# Designing a minibinder against a winged helix-turn-helix regulator

The chemical problem at this site is to cover a largely nonpolar, helical surface while accommodating the acidic and basic side chains around its edge. The target was a winged helix-turn-helix transcriptional regulator from a Chloroflexia bacterium, and the binder was a helical protein of 86 residues. All structures and binding outcomes here were predicted in silico from a model's assessment of the interface, and none was measured.

Target sequence: MKDLHLDPEDQRLVAMLRALGNPARVRIIKELRLRGVCQTGSLVDALPLSQSTISEHLRRLKETGIVTGDIDGPATCYCVDERAMAWLAAQLTKAPVPV

Starting binder: MSRLRLIAYVMYEAMDDDDDIEIDDDEMEEIIDEAVKFAEKAAEVAASKGLDPFEIVFDIVDVIVKVIKKKKKKIKKKKKKKKKKA

Here is the predicted structure of the unmutated complex.
């Protein structure tokens, strides 16, 4: 599994799904979408997680493309990338390619 | 392998468990087969209803996670019974 030769699309799919395998990251995504705009510190108030834990989860989500924003800057603004979610949804509902 | 099967494997590996009960490869494949079966149903339902992308993703992922968790728990409970008797 670790040394699979995946094309770039499959590599992106795997990275996104690994991020979604963590319930805390799923909760973060749902909170971001529920709020409808880029959110800063309000995630700390909404979730039973520390600021540092939320920041690390957001970094991992940004690495996959699920979340966009400035995580390393002094202003922390995060949004769910709706185009990335649409792409992921299409991957999940596509008929399998014959192998 | 199929895309849903790849997805189920990824989700299986992403879900860590602290129990001392090991799940062997045959049991893992059984879990994956069940997860794919339910995910295929969920994907068909989502496509027919025209759900938005977030609903599609969360519904399918939730189905996969629930099936894996339920079957892991069932297998581990069965092995714990055998362990107590031995």

At the start, the binder's first helix lay along the target's L13, V14, L17 and R18. Its third helix ran from the target's V26, I29, K30 and R33 across to M85, L88, A89 and L92. Each mutant was made from the best design so far, called the parent, and compared with it. Mutations always refer to the binder.

1. The first mutant combined M1L, D52Y and E55D. The binder's loop residue D52 had formed a salt bridge with the target's R33, which E55 in the third helix only grazed, while its M1 brushed the target's V99. The modelled interaction was essentially unchanged, and the parent stayed. L1 and Y52 found no lasting partners, but D55 took over the bridge to R33 and the binder's F58 reached the target's L20. One carboxylate may simply have stood in for another.

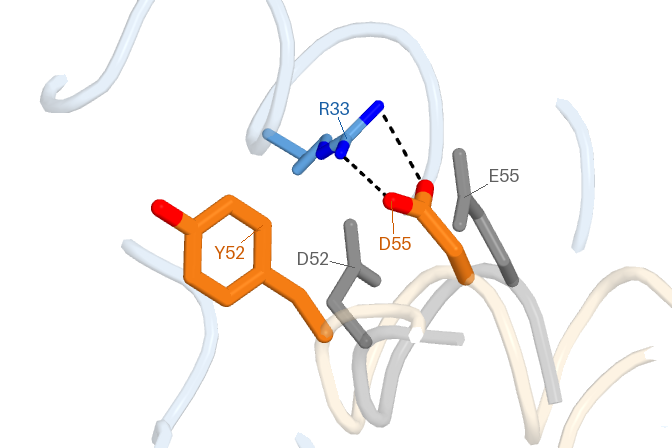
E55D and D52Y beside the target's R33, with old side chains in gray, new ones in orange and target residues in blue. These views use one predicted model apiece and draw its polar contacts as dashes; the text follows the consensus of the predictions, so the two can differ.

2. I60V shortened a third-helix side chain that rested against the target's L92. This was predicted to be tolerated, without improving on the parent. Valine kept the contact, so the extra carbon of isoleucine apparently contributed little.

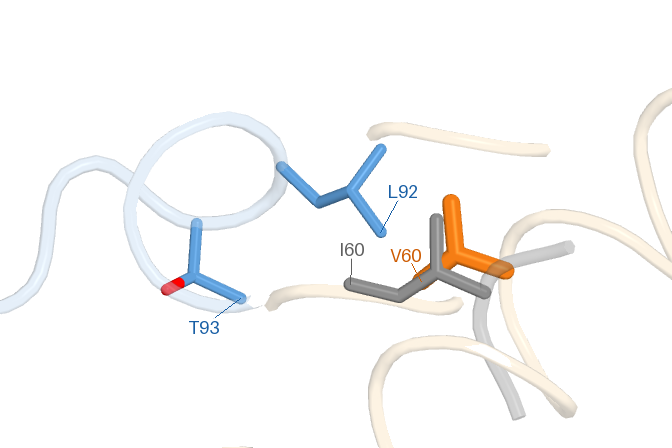
I60V with the target's L92 and T93.

3. R3L, E13R and A14G all fell in the first helix. R3 had paired with the target's D10, leaned on L13 and hydrogen-bonded to Q91, though it also lay near the like-charged K94. The binder's E13 had no regular partner, and its A14 skimmed the target's R18 and G21. The mutant scored level with the parent and was set aside. Leucine retained contact with L13 and Q91, the other two new residues made no lasting contact, and the binder's V10 lost the target's L17. Relief of the repulsion with K94 may have offset the lost polar bonds.

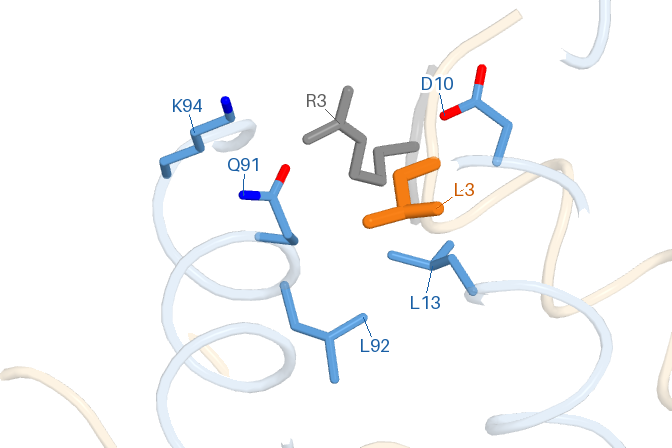
R3L among the target's D10, L13, Q91, L92 and K94.

4. Next came D52W, V57L and I60Y. Besides D52's bridge to the target's R33, these involved two third-helix contacts: V57 sat among the target's M85, L88, A89 and L92, and I60 adjoined L92. The modelled interaction became far weaker, and the mutant was dropped. The binder could no longer be placed reliably, leaving no new contacts to interpret. All three side chains had grown, and crowding at 57 or 60 is plausible, although no single mutation can be blamed.

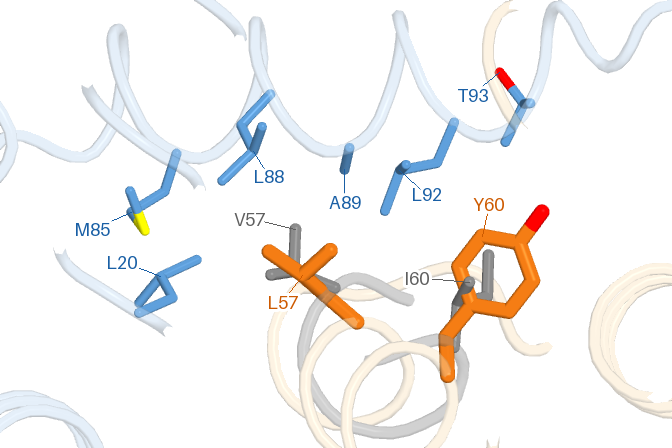
V57L and I60Y with the target's L20, M85, L88, A89, L92 and T93.

5. I7A trimmed a first-helix residue that had touched the target's L13, L17 and L92. The mutant scored above the parent and replaced it. Alanine kept only the contact with L17, so the contacts alone do not explain the gain. Perhaps the branched isoleucine had been too bulky for the helix to settle comfortably against these leucines.

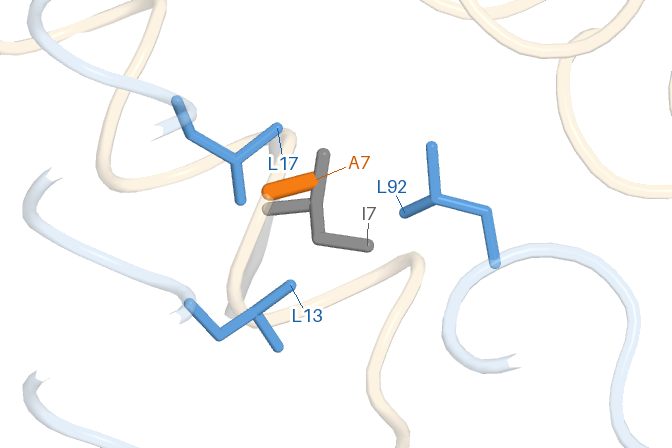
I7A facing the target's L13, L17 and L92.

6. M15L altered a first-helix residue with no persistent target contact. Predicted binding hardly moved, and the I7A parent was retained. Leucine likewise stayed clear of the target, as might be expected of a conservative exchange at the margin of the interface.

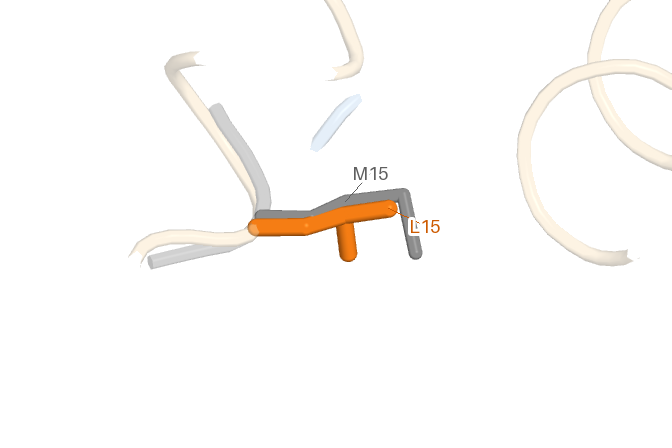
M15L, with no target residue near enough to be drawn.

7. R3Y, A7G and I56V were tested together. In this parent, R3 bridged to the target's E9 and still met L13 and Q91; A7 touched the target's L17, and I56 in the third helix touched A89. The set was predicted to be tolerated but was not carried forward. Tyrosine hydrogen-bonded to the target's D10 and kept L13 and Q91, valine held A89, and glycine scarcely reached L17. The binder's V10 also lost L17, while its V65 gained the target's G21. These small gains and losses may have cancelled.

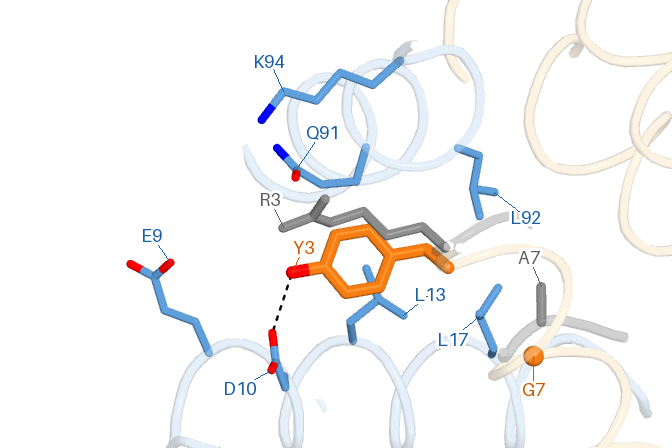
R3Y and A7G with the target's E9, D10, L13, L17, Q91, L92 and K94.

8. E13P was paired with F58L. The binder's E13 now touched the target's M1, and F58, in the third helix, spread across the target's V26, I29, K30 and M85. The modelled interaction got neither stronger nor weaker, so the parent stood. Proline had no steady partner and leucine retained only K30, while the binder's L6 and M11 picked up the target's L13 and G21, respectively. The broad reach of the aromatic ring was apparently dispensable.

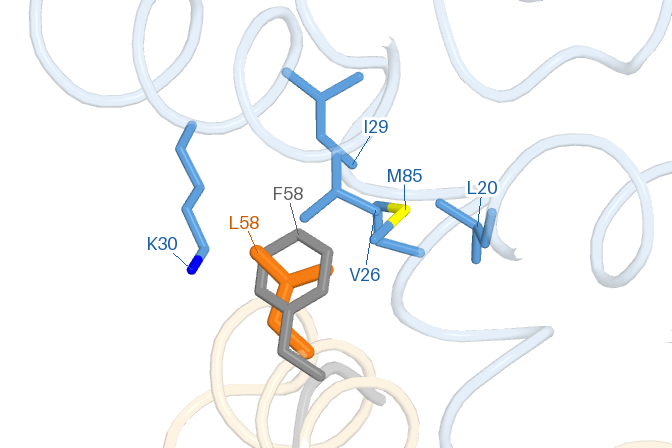
F58L with the target's L20, V26, I29, K30 and M85.

9. This mutant carried R3K, V10T and F58M. R3 had engaged the target's E9, L13 and Q91 near K94, V10 in the first helix lay against the target's V14, L17 and R18, and F58 covered V26, I29, K30 and M85. The combination was predicted to be advantageous and became the parent. Lysine bridged to D10 and kept L13 and Q91 without the close approach to K94, and threonine preserved valine's contacts. Methionine touched only K30, which now also met the binder's F54 and formed a salt bridge with its D62. The binder's A14 gained the target's R18. Better charge pairing may have helped, but the credit cannot be divided among the mutations.

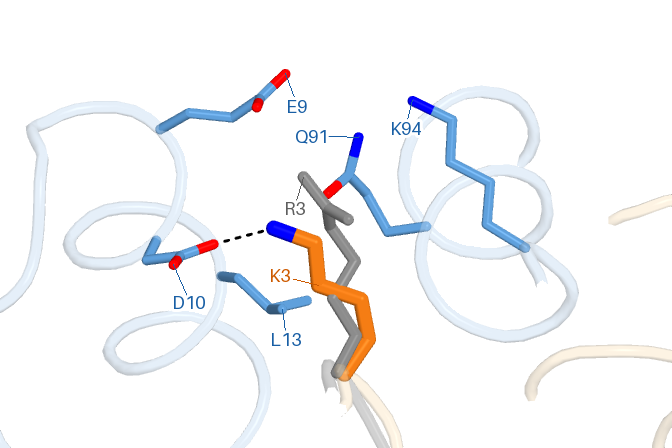
R3K with the target's E9, D10, L13, Q91 and K94.

10. S2T and K69R changed two peripheral residues, S2 in the opening loop and K69 in the third helix, which had only grazed the target's P96 and P23, respectively. The mutant scored about the same as the parent and was not kept. Threonine settled against P96, arginine made no lasting contact, and the binder's K3 gained a hydrogen bond to the target's Q91. These additions at the rim seem to have counted for little.

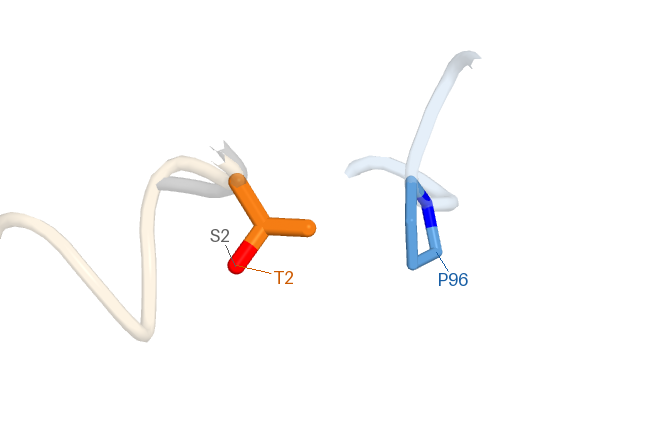
S2T next to the target's P96.

11. M11F put an aromatic ring in the first helix, where methionine had touched the target's L17 and G21. It was predicted to be neutral, leaving the parent in place. Phenylalanine kept both contacts and added L20, but the binder's T10 lost the target's V14 and its A14 lost R18. The ring may have gained surface at its neighbours' expense.

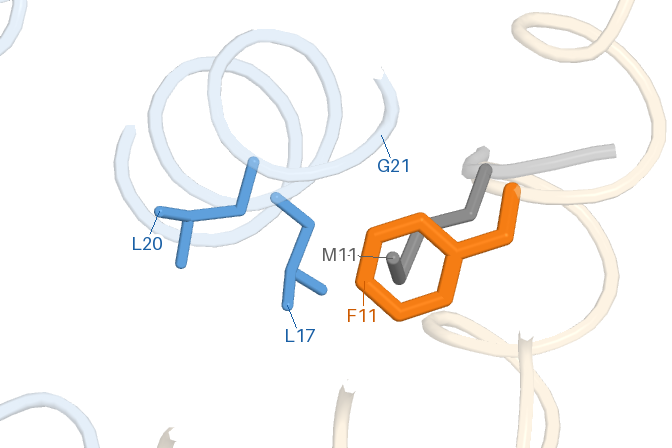
M11F against the target's L17, L20 and G21.

12. T10Y, D52W and I60V came next. T10 had contacted the target's V14, L17 and R18, D52 had bridged to R33, and I60 had met L92. The modelled interaction held steady, and the parent was kept. Tyrosine retained V14 and R18, tryptophan only brushed R33, and valine stayed on L92, while the binder's L6 lost the target's V14. That D52W was tolerated here, albeit in a different parent, points toward V57L or I60Y as the trouble in mutant 4.

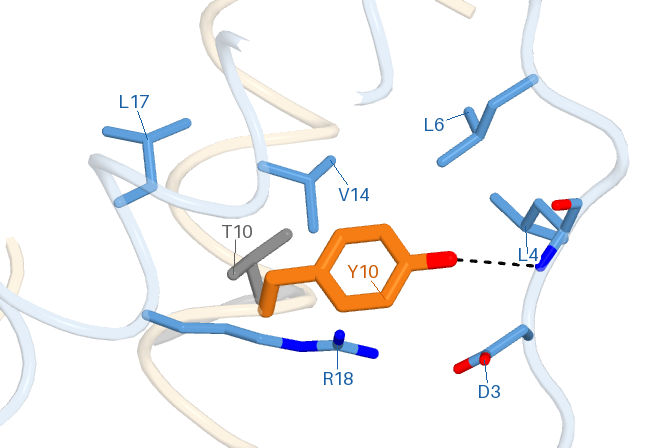
T10Y with the target's D3, L4, L6, V14, L17 and R18.

13. T10R and D62A replaced the threonine lying on the target's V14, L17 and R18 and the third-helix aspartate paired with K30. The mutant scored below the parent and was discarded. Arginine kept V14 but brought its positive charge close to R18, which also lost contact with the binder's A14. Alanine could not bridge to K30. Repulsion would explain why arginine fared differently from the uncharged valine, threonine and tyrosine at position 10, though the lost bridge may have contributed.

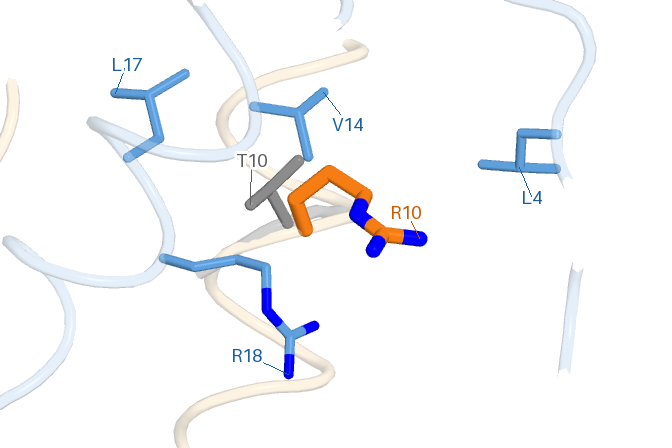
T10R with the target's L4, V14, L17 and R18.

14. M15E was combined with K69Q. In this parent M15 touched the target's G21, and K69 lay just within reach of P23. Both mutations together were predicted to be tolerated, with no reason to replace the parent. Neither new side chain held a target contact. The binder's M58 gained the target's L20, while several contacts lapsed, including the bridge from its D62 to K30. That bridge thus seemed inessential, which casts more suspicion on T10R in the preceding mutant.

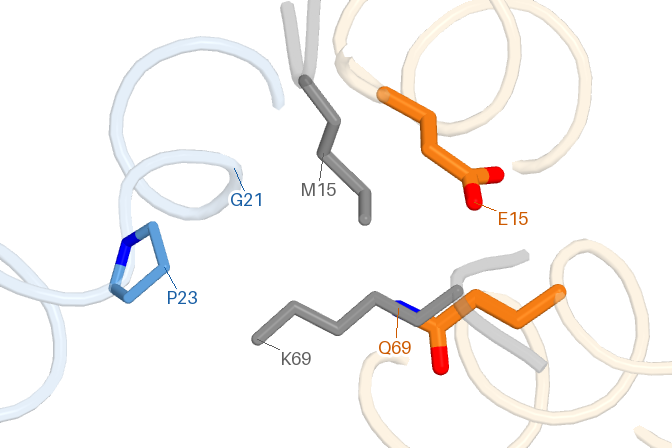
M15E and K69Q near the target's G21 and P23.

15. K3E, L6A and A7K remodelled the beginning of the first helix. K3 had engaged the target's D10, L13 and Q91, the binder's L6 had touched the target's L6, D10 and V14, and A7 had faced L17. The set was predicted to be damaging, and the parent remained. Glutamate bridged to the target's K94 but gave up lysine's contacts, and alanine at 6 lost its hold on the target. K7 reached L17, Q91 and L92, placing a long, charged side chain where trimming had earlier helped. Either that or the lost nonpolar contacts could account for the decline.

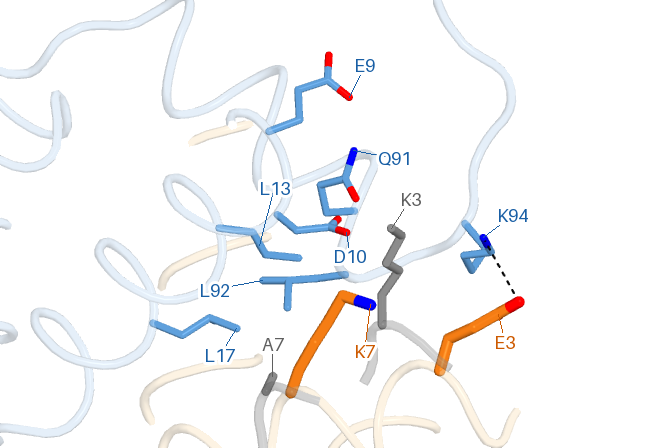
K3E and A7K with the target's E9, D10, L13, L17, Q91, L92 and K94.

16. A47L in the second helix and V65M in the third enlarged two residues that had no consistent target contact in the parent. The modelled interaction got stronger, and both mutations were kept. Leucine reached the target's T93, methionine lay across G21, P23 and V26, and the binder's A14 also gained G21. The longer side chains probably covered unused surface at opposite edges of the site, though neither was tested alone.

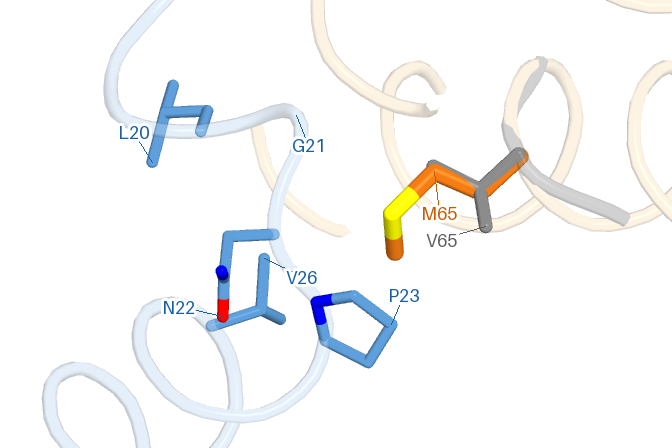
V65M with the target's L20, G21, N22, P23 and V26.

Mutant 16 was the best design overall, carrying R3K, I7A, V10T, A47L, F58M and V65M. It scored far above the starting binder, and its interface was predicted with confidence.

Final binder: MSKLRLAAYTMYEAMDDDDDIEIDDDEMEEIIDEAVKFAEKAAEVALSKGLDPFEIVMDIVDVIMKVIKKKKKKIKKKKKKKKKKA

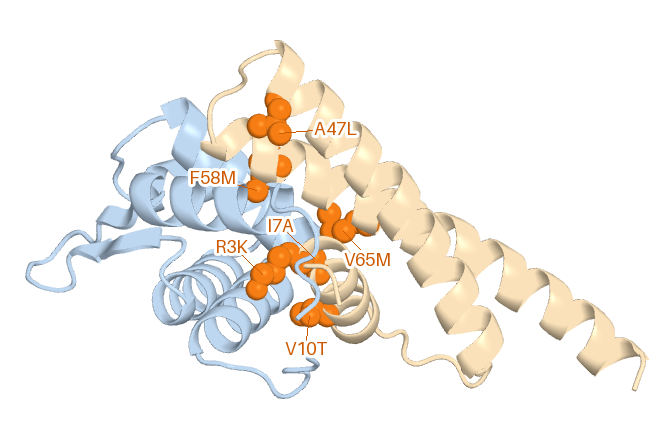
The final complex, with the target in pale blue, the binder in pale orange and side chains that differ from the start as orange spheres.

For this target, the predictions favor a closely fitted nonpolar centre. In the binder's first helix, that means a small residue at 7 facing the target's L17, an uncharged one at 10 beside V14 and R18, and hydrophobic side chains at 6 and 11. In the third helix, compact aliphatic residues at 56, 57 and 60 suited the target's L88, A89 and L92, while 58 accepted phenylalanine, leucine or methionine. The binder's F54 spanned the target's I29, K30, R33, V80 and M85 in the final design, but was never varied. Longer nonpolar residues at 47 and 65 were favored as a pair, extending the interface to the target's T93 and its G21, P23 and V26.

At the rim, the binder's K3 complemented the target's E9 and D10, and its D52 and D62 complemented R33 and K30, although each of these bridges could be lost without a predicted penalty. The changes to avoid, all inferred from combined mutations, are added bulk at 57 and 60 together, a positive charge at 10 beside the target's R18, and a long charged residue at 7 accompanied by loss of the contacts at 3 and 6.